Mutating a minibinder against a VapC family toxin

The target is a type II toxin-antitoxin system VapC family toxin from Imperialibacter.

Target sequence: MNGNDLFVDTNIVLYFLKGDPEVVEMIADKNLTISFVTELELLSFPGIDNESETAIRTLLENCRITSINKEIKDVTIAFRKNSRQKLPDSIIAASAFCHKLPLVTADRQFLAVDEVEVIFYEL

Starting binder: MKLSDSDIKLIKIIAKNGLEGIDDEEIYKEVMAEVEEVIDEEFEKAGGKGKFNFKLAKKVLKVVAKYRQ

In silico complex, binder last:
Amino acid sequence: MNGNDLFVDTNIVLYFLKGDPEVVEMIADKNLTISFVTELELLSFPGIDNESETAIRTLLENCRITSINKEIKDVTIAFRKNSRQKLPDSIIAASAFCHKLPLVTADRQFLAVDEVEVIFYEL
Amino acid sequence: MKLSDSDIKLIKIIAKNGLEGIDDEEIYKEVMAEVEEVIDEEFEKAGGKGKFNFKLAKKVLKVVAKYRQ
Repeated sequence: MNGNDLFVDTNIVLYFLKGDPEVVEMIADKNLTISFVTELELLSFPGIDNESETAIRTLLENCRITSINKEIKDVTIAFRKNSRQKLPDSIIAASAFCHKLPLVTADRQFLAVDEVEVIFYEL
Repeated sequence: MKLSDSDIKLIKIIAKNGLEGIDDEEIYKEVMAEVEEVIDEEFEKAGGKGKFNFKLAKKVLKVVAKYRQ
């Protein structure tokens, strides 16, 4: 396991932007990886203002952003067959799995994905 | 070779969001002045080559936390 690298989901990025001190403490000395799905969700939020978009783009420059590939597609398909996850969440879980990174999340659905090491953030 | 305007803006947005619910203008001013000092200190430590990183965000939010207790 790479102790300096974390995969984070969309909500963790949002909690960071809100200044959540526990989230900031968790990720402060880490290299963050996210899915392109998270990039899309953050930048396509309805009613996003210019200040928020600038902050998001600056933060994204400090993250590794994973793209889709054959391995991630195959794992996404397998994860969806075994659960009721929505497609974006399955891509996130599959990407964390394929990159061998722990996934930080506040969403309990990911605790059911045994293949992924989940670092659960309690709200 | 200082933090970019967008880096400073992100840090200030995070600090401002961390102060949500505090209506005292003098507290806000004190916090933001201390945040500016932290930014300046980290830039000097980096030899004028500073860029945003999550460790800097943590230091900024430690300043904010002092005022939320």

Every structure and binding outcome described here was computed, and none was measured.

Round 1. A65R changed an alanine in the binder's third helix that had no steady contact with the target. Taken alone, the variant was predicted to bind about as tightly as the starting design, which remained the current lead. The arginine reached target Pro21, but a flexible side chain brushing the edge of the site probably buried too little to matter.

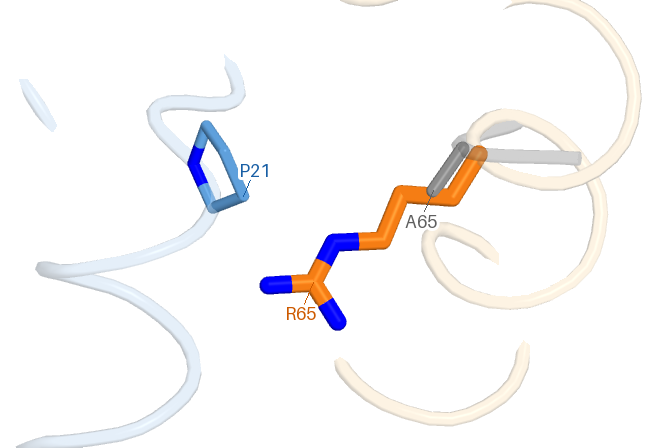
A65R beside target Pro21, with the old side chain in gray, the new one in orange and target residues in blue. Each close-up shows one of several predicted models, with close polar atoms joined by dashes; a bond that most other predictions lack is treated as absent in the text.

Round 2. G18A replaced a glycine in the binder's first helix that only grazed target Lys18 and Gly19. As a result, predicted affinity rose, and the variant became the current lead. The alanine touched the same residues just as lightly, so the contacts did not explain the gain. Alanine favors a helix more than glycine does and may have steadied this stretch.

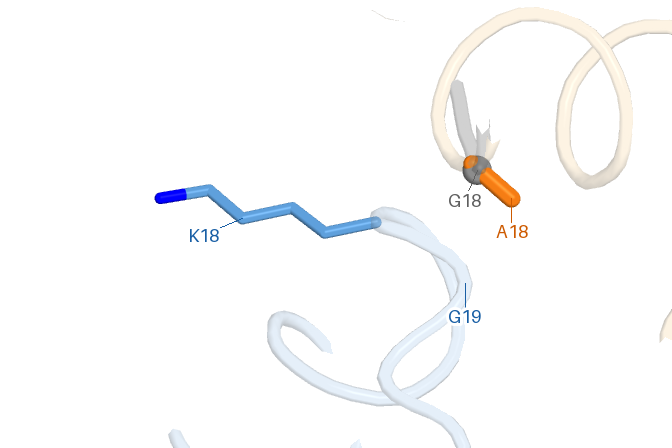
G18A near target Lys18 and Gly19.

Round 3. K58R exchanged a third-helix lysine that lay against target Glu25 and Ala28 and formed a salt bridge with Glu25. The computation gave tighter binding, and the mutation was kept. Arg58 still touched Ala28 and now paired with both Glu25 and Asp29. Its broad guanidinium group was probably better suited than a lysine's amine to spanning these carboxylates.

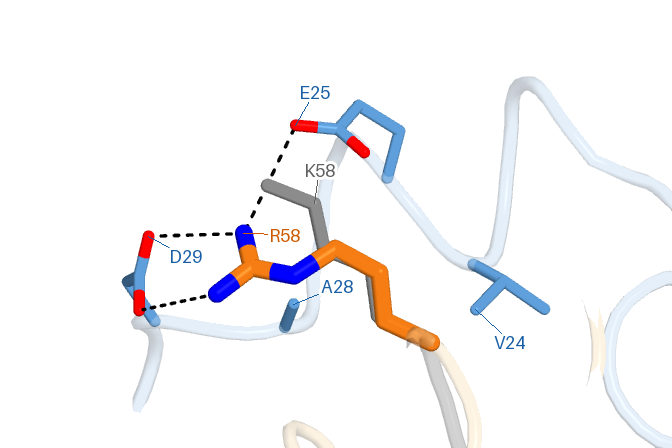
K58R with target Val24, Glu25, Ala28 and Asp29.

Round 4. I13F altered a first-helix isoleucine that rested on target Glu51 and Ala55. In the model it appeared to enhance binding, and it joined the current lead. The ring retained both neighbors and reached target Leu17 and Ser52, while binder Ile14 also settled against Leu17. There seemed to be spare room here for a larger nonpolar group.

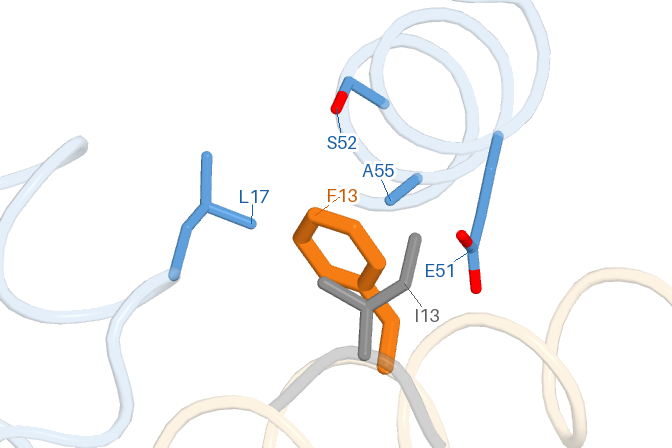
I13F with target Leu17, Glu51, Ser52 and Ala55.

Round 5. F54L replaced the third-helix phenylalanine seated among target Phe16, Ile27, Ala28, Leu32 and Leu59. The variant performed worse than the current lead in the prediction and was dropped. Leucine no longer reached Leu59, and binder Phe13 lost touch with target Leu17. The smaller side chain probably left this hydrophobic pocket underfilled.

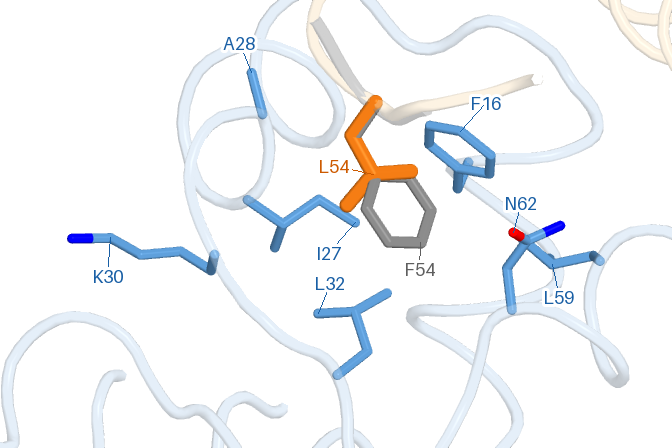
F54L among target Phe16, Ile27, Ala28, Leu32 and Leu59.

Round 6. F54I put a beta-branched residue in place of the same pocket-filling ring. On its own, it was expected to bind less tightly than the current lead, so Phe54 stayed. Isoleucine also fell short of target Leu59. Binder Arg58 gained packing against target Val24 and Glu25, but binder Phe13 and Lys55 came away from target Leu17 and Asp29, respectively. Hydrophobicity apparently could not substitute for the ring's reach.

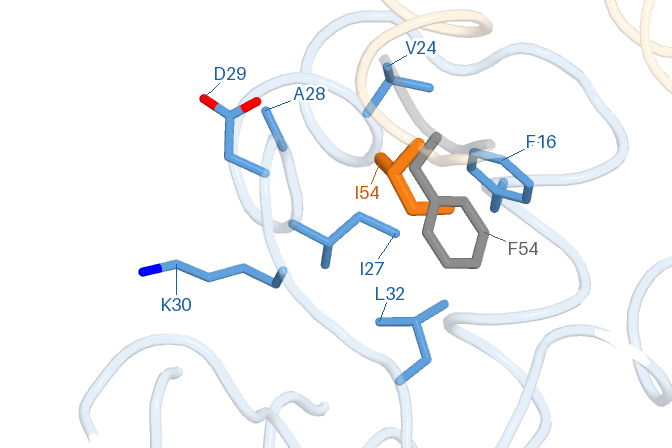
F54I among target Phe16, Ile27, Ala28 and Leu32.

Round 7. L10M changed a first-helix leucine lying on target Ala55, Thr58 and Leu59. Predicted affinity fell, and the leucine was retained. Methionine met the same residues, but binder Phe13 lost target Leu17 and binder Phe52 lost target Phe16. Leucine's shape may have seated the helix in a way that let nearby side chains pack better.

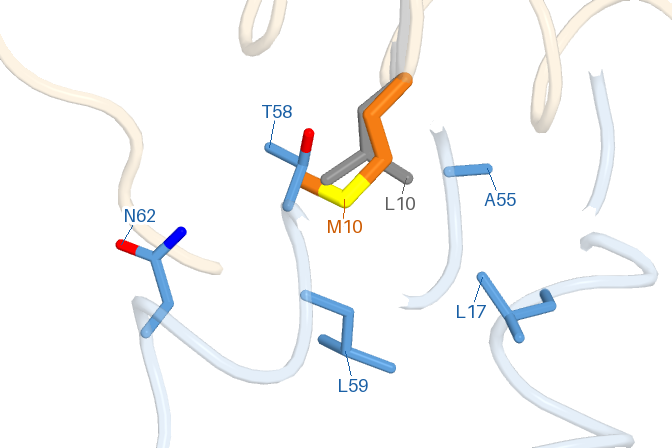
L10M with target Ala55, Thr58 and Leu59.

Round 8. L61V shortened a third-helix side chain that touched target Gly19 and Val24. Computed binding was tighter, and the variant took over as the current lead. Valine kept those contacts and added target Pro21, while binder Arg58 packed against target Val24 and Glu25. The smaller residue may have let the helix settle closer to the surface.

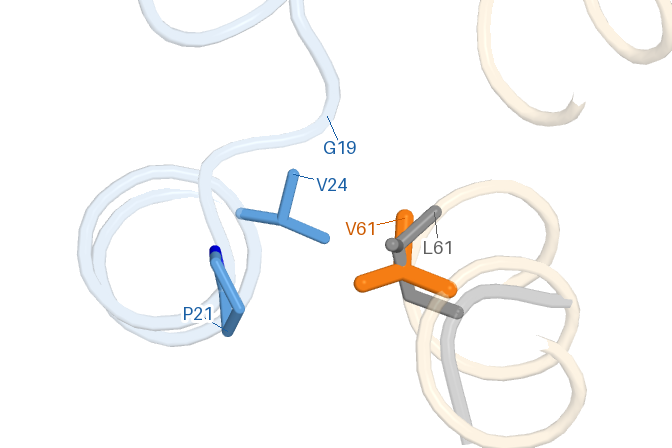
L61V with target Gly19, Pro21 and Val24.

Round 9. F54L was tried again, now alongside Val61, with the ring still contacting target Phe16, Ile27, Ala28, Leu32 and Leu59 beforehand. As modeled, it appeared to impair binding and was discarded. This time leucine missed Ile27 as well as Leu59, again suggesting that the pocket needed phenylalanine's bulk.

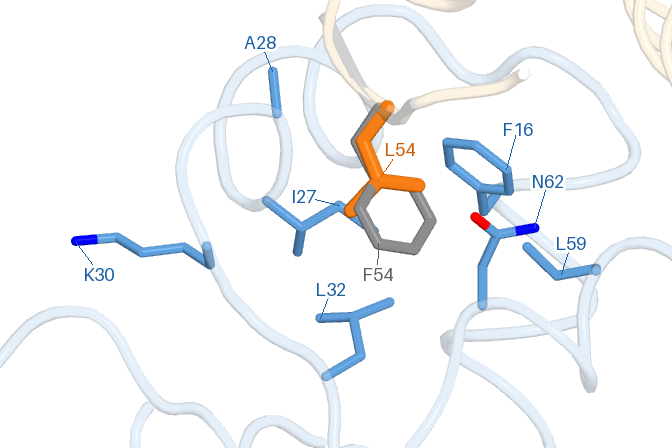
F54L with target Phe16, Ile27, Ala28, Leu32 and Leu59.

Round 10. D7E lengthened a first-helix aspartate that made only glancing contact with target Thr58. The variant fared worse than the current lead in the prediction and was set aside. Glutamate merely skimmed Thr58 and Asn62. Binder Lys55 gained a backbone hydrogen bond to target Ala28, but binder Phe13, Phe52 and Arg58 lost packing against target Leu17, Phe16 and Val24, respectively. A small shift of the whole binder may have been responsible.

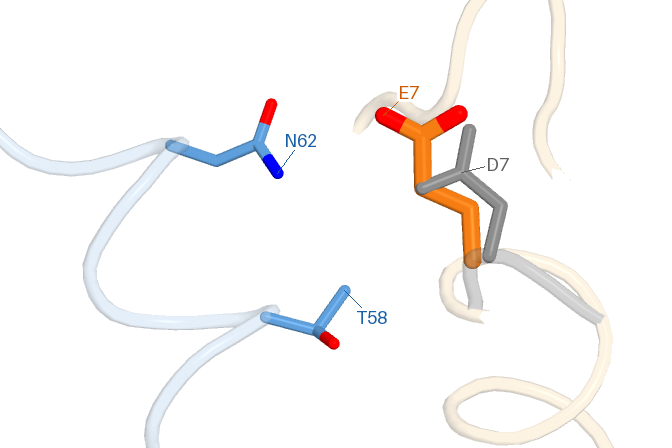
D7E near target Thr58 and Asn62.

Round 11. S6K replaced a first-helix serine at the fringe of target Thr58. By itself, the variant was predicted to bind about as tightly as the current lead, which stood. Lysine lay against Thr58 and formed a salt bridge with target Glu61. An exposed ion pair often barely repays the cost of shedding water and ordering a long side chain, which may have applied here.

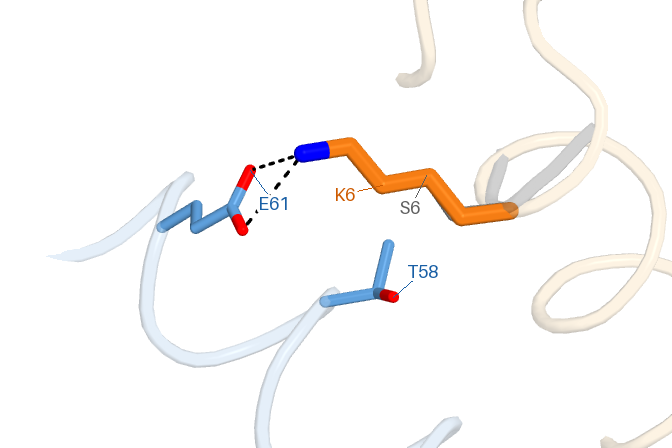
S6K with target Thr58 and Glu61.

Round 12. L10F put a ring in place of the leucine on target Ala55, Thr58 and Leu59. Predicted affinity dropped sharply, and the mutation was rejected. Phenylalanine kept those neighbors and added target Phe16 and Leu17, so the contacts alone did not account for the loss. It may have crowded a space that leucine already fitted well.

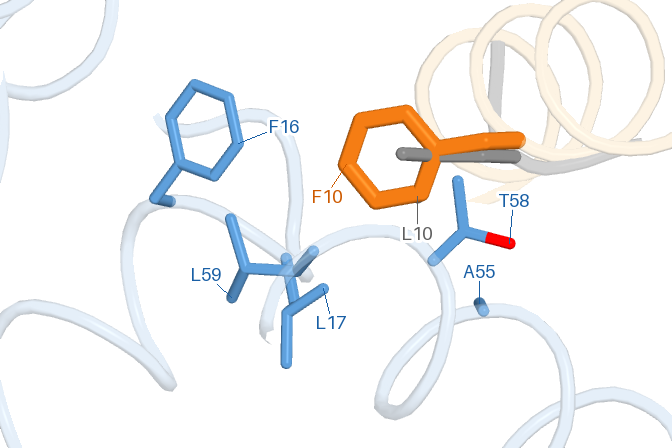
L10F with target Phe16, Leu17, Ala55, Thr58 and Leu59.

Round 13. K9I+E26K+I39M changed a first-helix lysine that barely reached target Thr54, together with two second-helix residues lacking steady target contacts. The calculation gave tighter binding, and all three were carried forward. Ile9 packed against Thr54, while Lys26 and Met39 stayed off the interface. Binder Ser6 gained target Thr58 and binder Phe54 gained target Asn62, though binder Arg58 lost target Val24. Nonpolar packing at position 9 was a plausible contributor, but no mutation was tested separately.

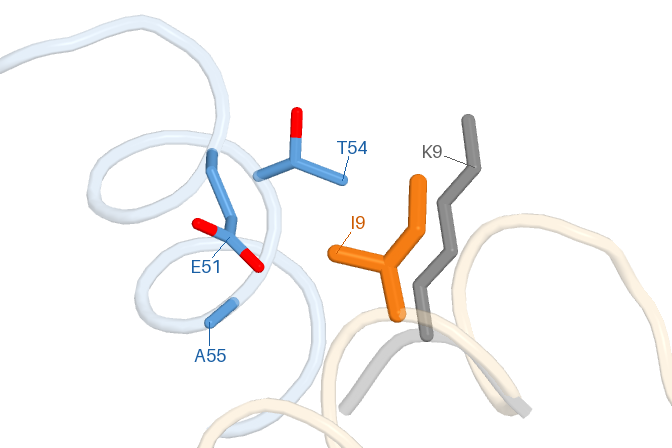
K9I with target Glu51, Thr54 and Ala55.

Round 14. I9V+L10S+I14V trimmed three first-helix residues. Ile9 had touched target Thr54, Leu10 had covered Ala55, Thr58 and Leu59, and Ile14 had met Phe16 and Leu17. Together they appeared to weaken modeled binding, and none was kept. Val9 added target Glu51, and Ser10 hydrogen-bonded to Thr58 and the Thr54 backbone, but Ser10 lost Leu59 and Val14 lost Leu17. Other contacts shifted in both directions. The lost hydrophobic packing probably outweighed the polar gains, although no single mutation could be blamed.

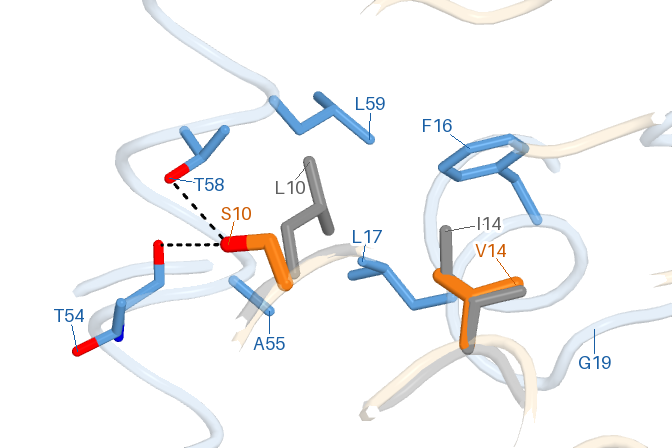
L10S and I14V with target Phe16, Leu17, Thr54, Ala55, Thr58 and Leu59.

Round 15. S6K was revisited, with the serine now resting against target Thr58. The variant performed on par with the current lead in the prediction, and Ser6 remained. Lysine again touched Thr58 and paired with target Glu61, which supported the idea that this peripheral salt bridge added little.

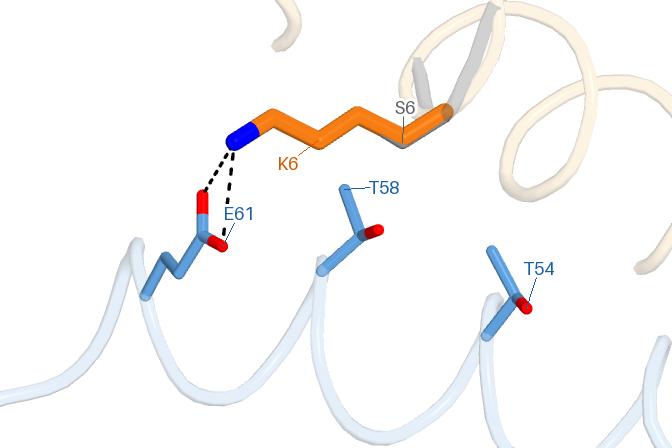
S6K with target Thr54, Thr58 and Glu61.

Round 16. I9Y+N17Q+A57K changed three interface residues of the binder. Ile9 had rested on target Thr54, Asn17 had touched Lys18 and hydrogen-bonded to the Leu17 backbone, and Ala57 had lain against Phe16. The variant was predicted to bind far less tightly than the current lead and was dropped. It could not be placed reliably on the target, so its new contacts were unknown. Lysine may have been too long and charged to sit against Phe16, but either of the other mutations could have contributed.

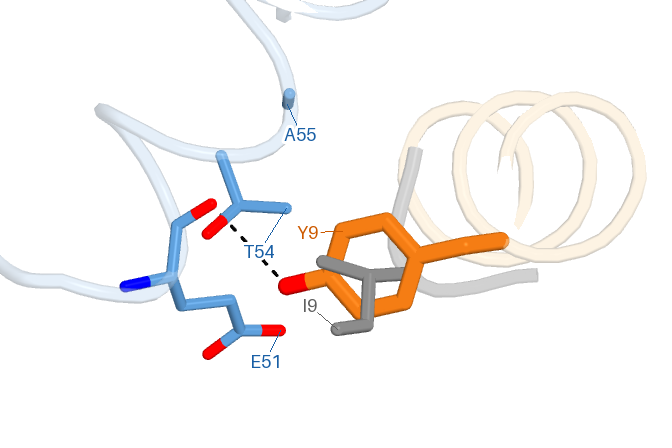
I9Y near target Glu51, Thr54 and Ala55.

The best design overall came from round 13 and carried K9I+I13F+G18A+E26K+I39M+K58R+L61V. It had a confidently modeled interface and was predicted to bind far better than the starting design.

Final binder: MKLSDSDIILIKFIAKNALEGIDDEKIYKEVMAEVEEVMDEEFEKAGGKGKFNFKLARKVVKVVAKYRQ

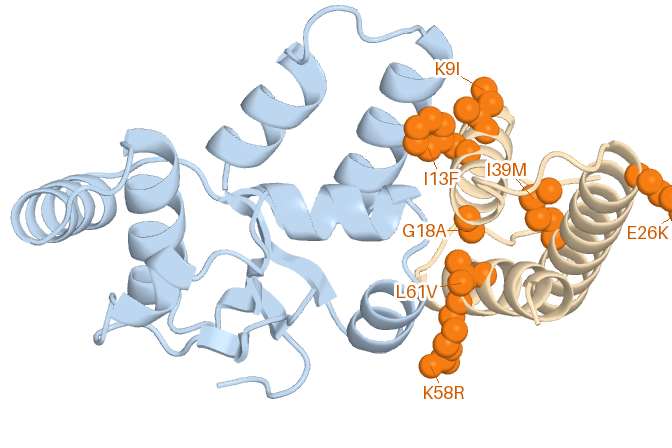
The final complex, with the target in pale blue, the binder in pale orange and side chains that differ from the start as orange spheres.

The predictions favored a binder whose first and third helices fitted the hydrophobic surface around target Phe16, Leu17 and Leu59. On the binder, they preferred phenylalanine at 54 to fill the pocket, phenylalanine at 13 to reach target Leu17, leucine at 10 and compact valine at 61. Arginine at 58 suited target Glu25 and Asp29, and alanine was favored over glycine at 18. Binder Ile9, Ile14, Asn17 and Ala57 also contacted the target, but were varied only in combinations, so their preferences were less certain.

The predictions argued against replacing binder Phe54 with smaller aliphatic residues, swapping Leu10 for methionine or phenylalanine, lengthening Asp7, or trimming several first-helix hydrophobes at once. Long basic residues at positions 6 and 65 made extra contacts without a predicted benefit.